Substitutions in a minibinder against a sigma factor-like protein

An arginine stands out at the edge of this binding site, offering a positive charge beside a helical surface rich in leucine, isoleucine and alanine. The target is a sigma factor-like helix-turn-helix DNA-binding protein from Neglectibacter timonensis, and the binder is a 64-residue helical minibinder.

Target sequence: MTPKEYLSRYRDLGQSIDAKRAQLQRLREQAVQITQAIRPDRVQSSGDPDRLSGAVARIADAAAEIEQQILQREAVRREIEAAIEKVPDGAQRVLLEYRYLAGYTFEHIAVDMHYSYKQVCRIHGYALEKVKDVLECPIAPVL

Starting binder: SPGEQVIATIDAIIEQLERFIKKVEEDPENAKYYGREASRERIKNSRIIKKLLEEIREEVRANQ

A model of the two together, with the target as the first chain:
């Protein structure tokens, strides 16, 4: 796993949670359609209260999956924070936090840190090399 | 009735979500632990689910 892939896991889980929320909205739409199909004044409908109970169960299951992903994402955040803390250079640490935990663009980081875009890219490259060293020697801090 | 059974299931889930939201909101360690974003996301997720289930419950009631 590259340092960039390792550091990107927090954002990637956030995107996964967003995708699961989109699935939840589709399940809501399905449940509404099932409910409308079971109206008492309808001529014989394939709408079935057991189908509605199943749709509710799928919504509850999706909710539990999203909850587990949120907890996993928090655990990953703490792993990444611990790895960043082992990077000795303060500017490199702050840049990594902005980029991989706060999700800022390099342009936004440049404004906030008072660097040129080119300096941000260069510091980012050095920061990734230090994270690589941290991942290869997890017991000893990089000094 | 089948509609009443679905409503009872929905009510049980909503009650669990309300207790969960309250527990997370009242936990003083949220801000301290820098789990603020995760706690906000857990509350947000629970509120989204609660709102979805309330909408389904109202549809079921309207059809009874």

The binder's third helix makes most of the contacts, reaching from target R21 and E74 at one end to target T35 at the other, while its first helix lies against target P49, L52 and V56. All structures and outcomes here are computed from models of the interface, not measured. Substitutions are always in the binder, and each candidate is built on the running best and compared with it.

1. P2Q replaces a proline at the start of helix 1 that rests against target P49. What it does in the prediction is leave binding about as it was. Glutamine keeps the same contact, which suggests that the proline ring is not essential. The starting design remains the running best.

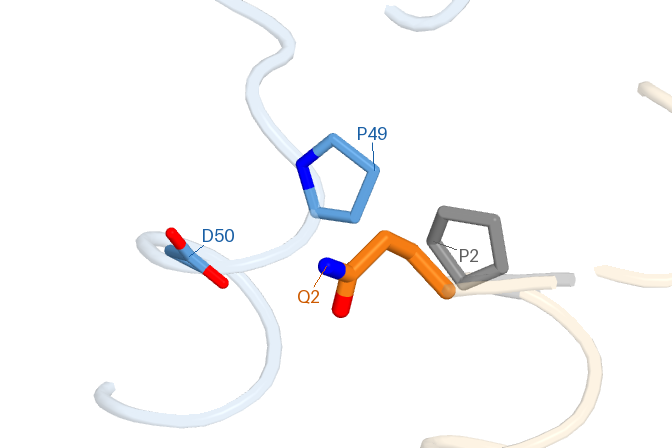
P2Q near target P49 and D50, with the old side chain in gray, the new one in orange and target residues in blue. In every panel, a dashed line is a polar contact in that particular model; the text goes by what most predictions agree on, which may be fewer bonds.

2. I13V shortens a helix 1 residue that only grazes target V56 and A60. Given this substitution, the binder is predicted to bind worse. Valine sits against A60, and binder F20 gains a contact with target E67. The contacts do not explain the decline, though a smaller side chain may fill the space less well. I13 stays.

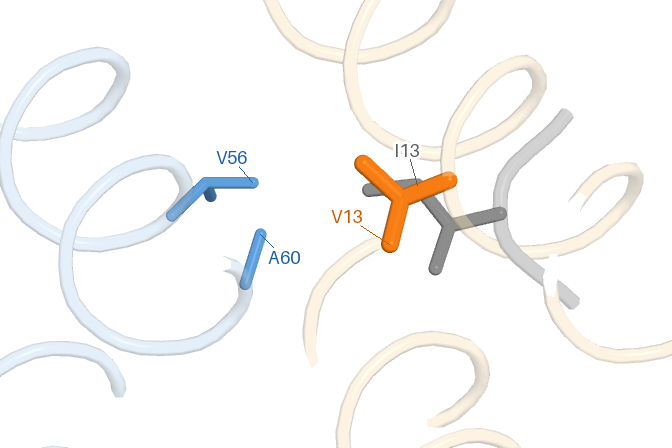
I13V beside target V56 and A60.

3. E59L changes a glutamate late in helix 3 that lies against target T35. Modelled with the target, this variant appears to be a stronger binder. Leucine keeps T35 and also reaches target V32. A valine and a threonine methyl group probably suit a nonpolar neighbour better than a carboxylate. This becomes the running best.

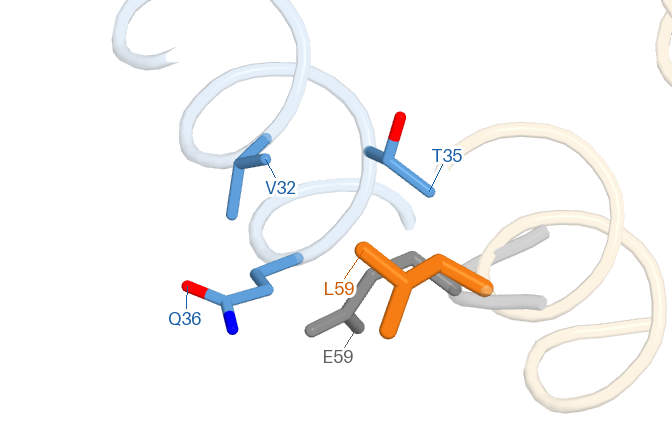
E59L with target V32, T35 and Q36.

4. R42M replaces a helix 3 arginine that forms a salt bridge with target E67 and lies across I70 and L71. Its predicted effect on binding is negligible. Methionine gives up E67 but retains both nonpolar partners, while binder Y33 loses a backbone hydrogen bond to target R78. Much of the arginine's value may lie in its long stem. R42 is retained.

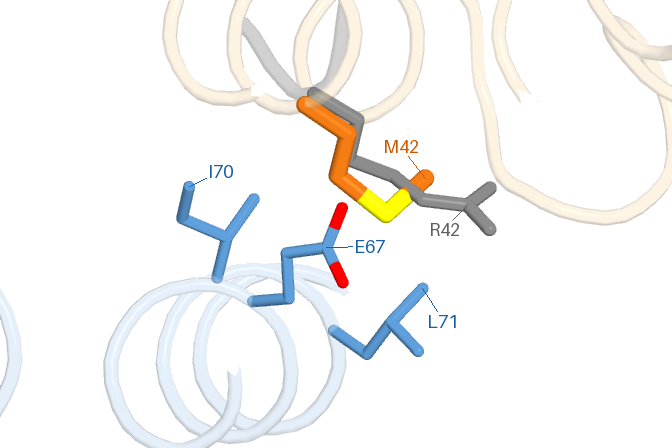
R42M with target E67, I70 and L71.

5. Y34Q/N45I alters a helix 2 tyrosine touching target L71 and a helix 3 asparagine touching target I66. With this pair, the binder is expected to bind far worse. Q34 leaves L71 and merely brushes target E81, I45 meets target R21 and I66, and binder Y33 loses its bond to target R78. Removing the aromatic cover from L71 is a plausible cause, but the two effects cannot be separated. Neither is kept.

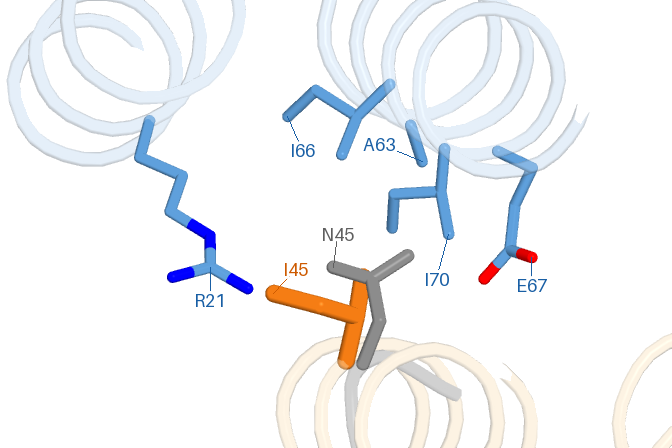
N45I among target R21, A63, I66, E67 and I70.

6. I13V returns, now alongside L59, again trimming the isoleucine that skims target V56 and A60. The modelled variant looks like a much weaker binder. Valine contacts A60 as before, and binder N45 gains a hydrogen bond to target R21. The contacts leave the drop unexplained, but valine has now fared poorly in both backgrounds and is set aside.

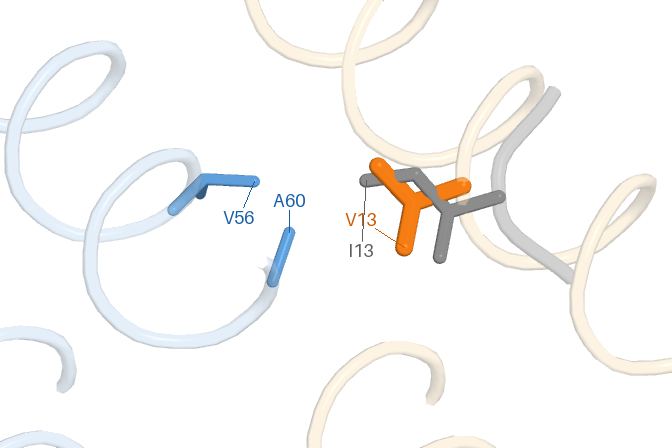
I13V next to target V56 and A60.

7. E41N replaces a helix 3 glutamate that forms a salt bridge with target R21 and leans on I70. The computed effect is to reduce binding. Asparagine holds on to I70 alone. Being short and polar, it probably neither reaches the arginine nor offers much nonpolar surface in compensation. E41 stays.

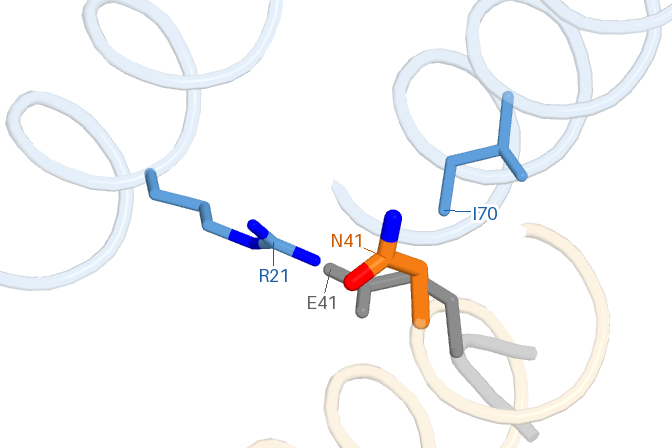
E41N with target R21 and I70.

8. N45L/E55K changes the asparagine against target I66 and a helix 3 glutamate in marginal contact with target R28. A binder carrying both is predicted to bind far worse. The model cannot place it reliably, so there are no new contacts to interpret. Lysine might repel R28, though the pair does not isolate that effect. The running best is unchanged.

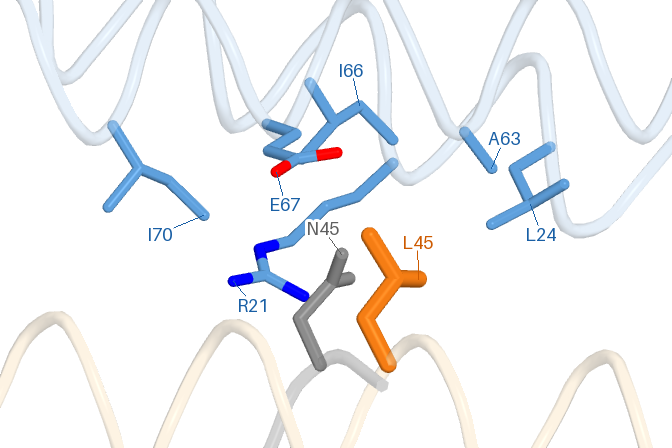
N45L with target R21, L24, A63, I66, E67 and I70.

9. I13L/N63R alters the isoleucine at the fringe of target V56 and A60, and an asparagine at the end of helix 3 that hydrogen-bonds to the backbone of target T35. In the model, this variant is seemingly a stronger binder. L13 settles against A60, while R63 touches target Q36 and hydrogen-bonds to the backbones of Q36 and I38. Arginine's reach may suit the place where the target helix turns into a loop, but either substitution could be responsible. Both are carried forward.

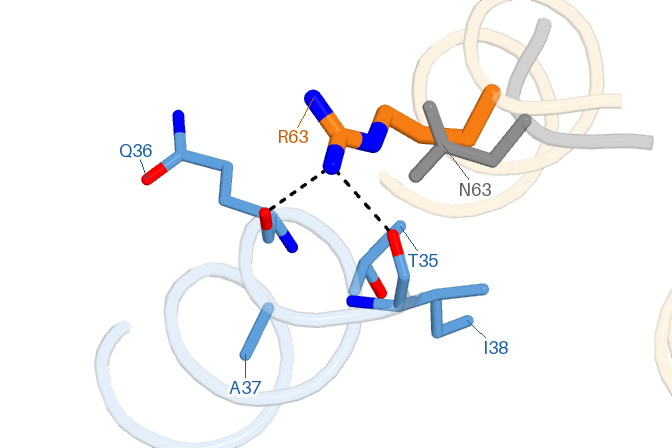
N63R with target T35, Q36, A37 and I38.

10. L52I reshapes a helix 3 leucine that contacts target L24, R28 and I59. What it does, by prediction, is boost binding. Isoleucine keeps the same partners, and binder R63 gains side-chain contact with target I38. Branching nearer the backbone may give a closer fit, although the contacts alone cannot show this. It joins the running best.

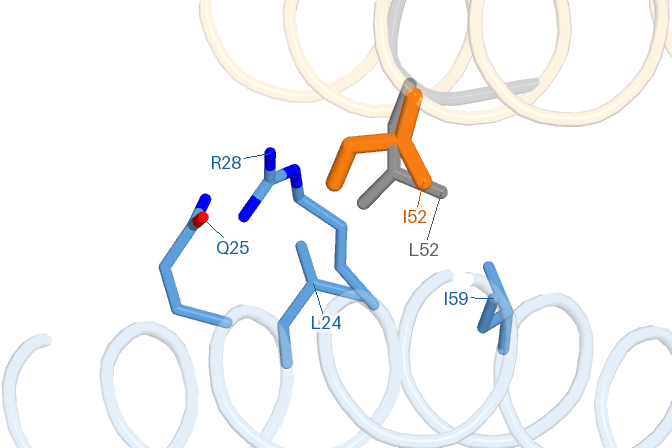
L52I among target L24, Q25, R28 and I59.

11. E41L makes the glutamate beside target R21 and I70 nonpolar. If given it, the binder is expected to bind about the same. Leucine keeps I70 without the salt bridge, and binder I49 loses target L24. The charge pair thus seems dispensable, perhaps because leucine covers I70 better than asparagine does. E41 is retained.

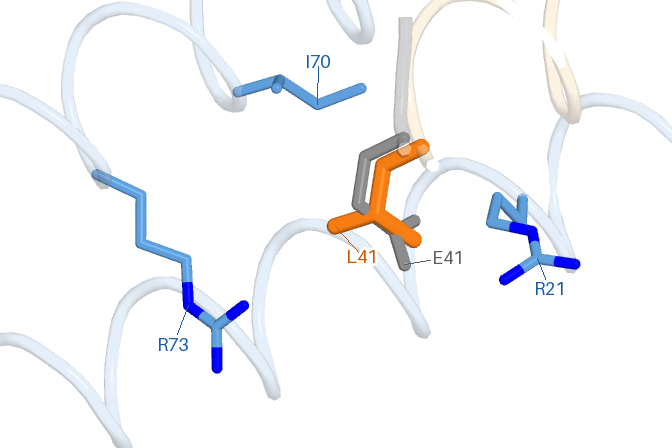
E41L with target R21, I70 and R73.

12. R42K/I52V shortens the arginine spanning target E67, I70 and L71, and the isoleucine against target L24, R28 and I59. The variant is modelled as a far weaker binder. K42 keeps only L71, and both V52 and binder I49 lose target L24. Binder N45 picks up target I70, while binder R63 slips off target I38. Thinner packing at both substituted sites may contribute, and neither change is kept.

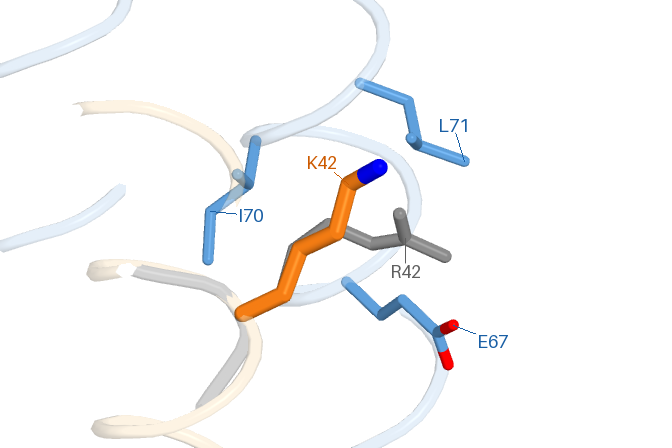
R42K with target E67, I70 and L71.

13. I52A cuts that same isoleucine, with its contacts to target L24, R28 and I59, down to a methyl group. The predicted result is a large loss of binding. Alanine touches only R28, probably leaving a gap over the two nonpolar residues. Because this substitution comes alone, it is direct evidence that the position needs bulk. I52 stays.

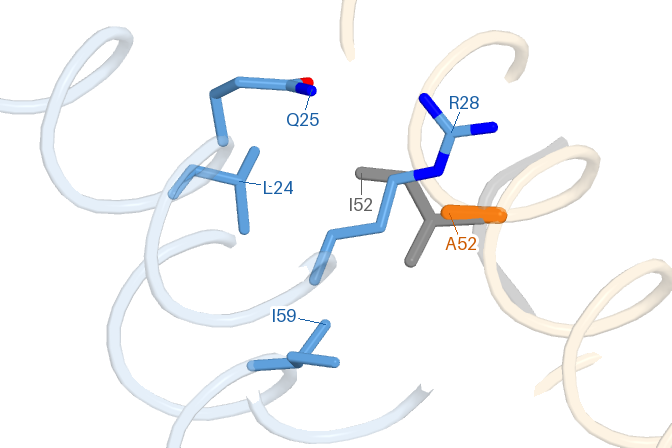
I52A among target L24, Q25, R28 and I59.

14. R42K/R63D changes the arginine over target E67, I70 and L71, and the arginine against target I38. With these, the binder is expected to bind far worse. K42 again retains only L71, and D63 shifts to target R39. Lysine's positive charge does not preserve the salt bridge, and aspartate may be too short to replace R63. Their shares of the loss are unknown, and both arginines stay.

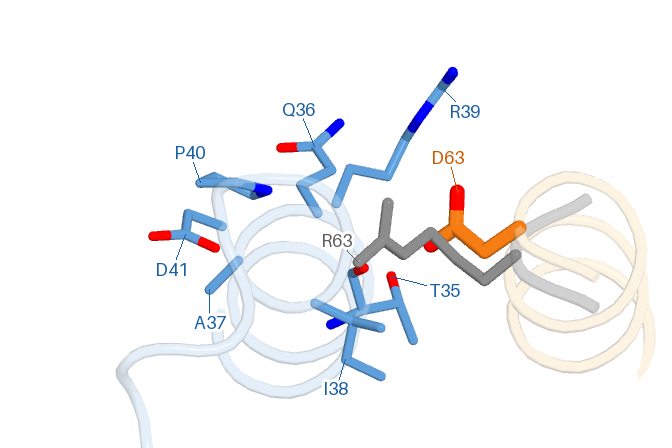
R63D along target residues T35 to D41, including I38 and R39.

15. E41Q neutralizes the glutamate that meets target R21 and I70 while preserving its length. The modelled complex suggests a binder of about equal strength. Glutamine hydrogen-bonds to R21 and keeps I70, though binder R63 loses its packing with target I38. Unlike asparagine, it appears long enough to serve both partners. The running best keeps E41.

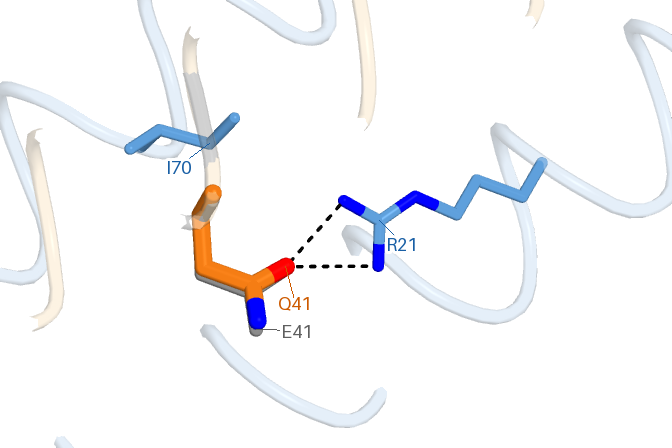
E41Q with target R21 and I70.

16. I52Y puts an aromatic ring in place of the isoleucine touching target L24, R28 and I59. This leaves predicted binding essentially as it was. Tyrosine retains L24 and R28 but not I59, while binder I49 loses target L24 and binder R63 loses target I38. The ring's broad surface may offset these losses, as alanine could not. I52 remains.

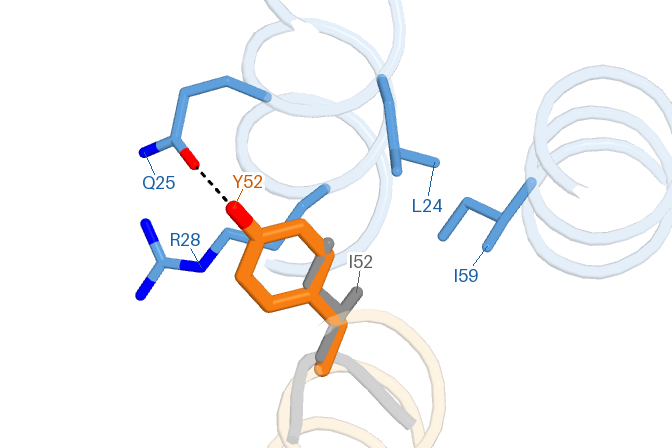
I52Y among target L24, Q25, R28 and I59.

17. N45L/I49V alters the asparagine against target I66 and, a helical turn away, an isoleucine touching target L24 and A63. Given both, the binder is predicted to bind better. L45 contacts I66 and target E67, V49 keeps only A63, and binder R63 loses its packing with target I38. Leucine may cover I66 better while valine makes room, though neither is tested alone. The pair becomes the running best, which hints that E55K was the trouble in candidate 8.

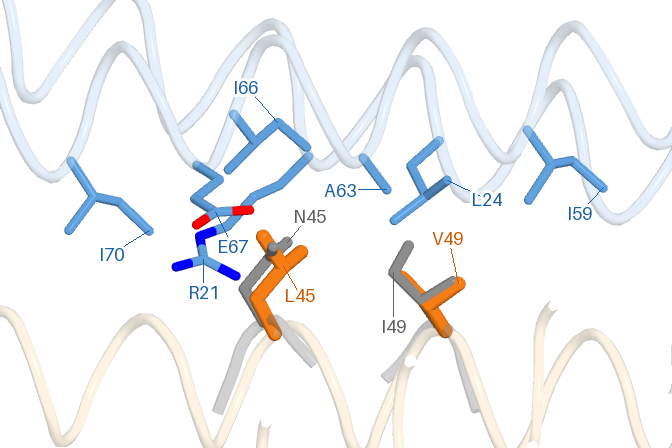
N45L/I49V with target R21, L24, I59, A63, I66, E67 and I70.

18. V49I/I56E enlarges the valine against target A63 and charges a helix 3 isoleucine resting on target A31. The modelled variant appears to be a far weaker binder. I49 regains target L24, and E56 keeps A31 and hydrogen-bonds to target T35, which binder V60 no longer touches. Burying a carboxylate likely costs more than that bond returns, although I49 might also crowd binder L45. Neither is kept.

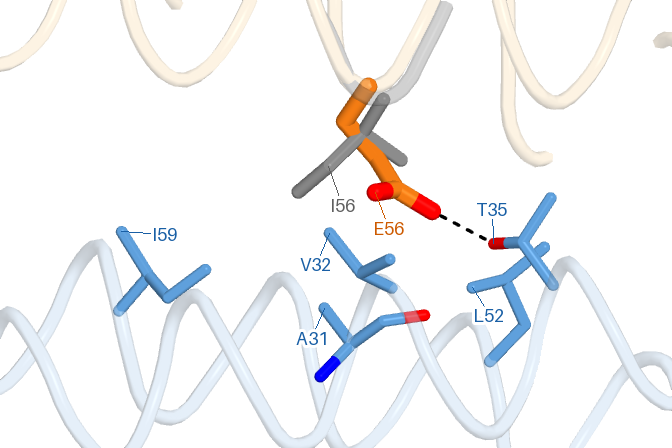
I56E with target A31, V32, T35, L52 and I59.

The best design overall is candidate 17, carrying I13L/N45L/I49V/L52I/E59L/N63R. Its interface is modelled with confidence, and it is predicted to bind far better than the starting design.

Final binder: SPGEQVIATIDALIEQLERFIKKVEEDPENAKYYGREASRERIKLSRIVKKILEEIRELVRARQ

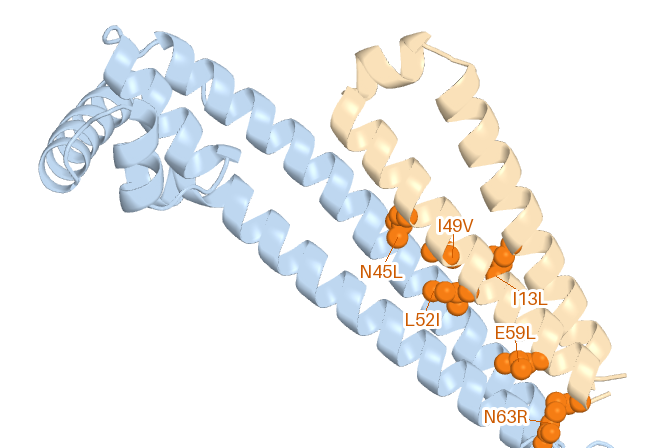
The final complex, with the target in pale blue, the binder in pale orange and the side chains that differ from the start as orange spheres.

Against this target, the predictions favor a nonpolar stripe along binder helix 3. Position 52 needs a substantial side chain over target L24 and R28, with isoleucine preferred, tyrosine tolerated and alanine too small. Leucine at 59 suits target V32 and T35. Leucine at 45 and valine at 49 are favored as a pair over target I66 and A63, as are leucine at 13 against target A60 and arginine at 63 along the target backbone. Position 42 does well with arginine or methionine covering target I70 and L71, and position 41 accepts glutamate, glutamine or leucine, so neither salt bridge appears essential.

The predictions argue against valine at 13 and asparagine at 41. Less certainly, since these came only in pairs, they also argue against lysine at 42 or 55, valine at 52, glutamate at 56, aspartate at 63 and glutamine in place of binder Y34. Overall, they favor well-fitted cover for the target's nonpolar surface, with polar groups at its edges.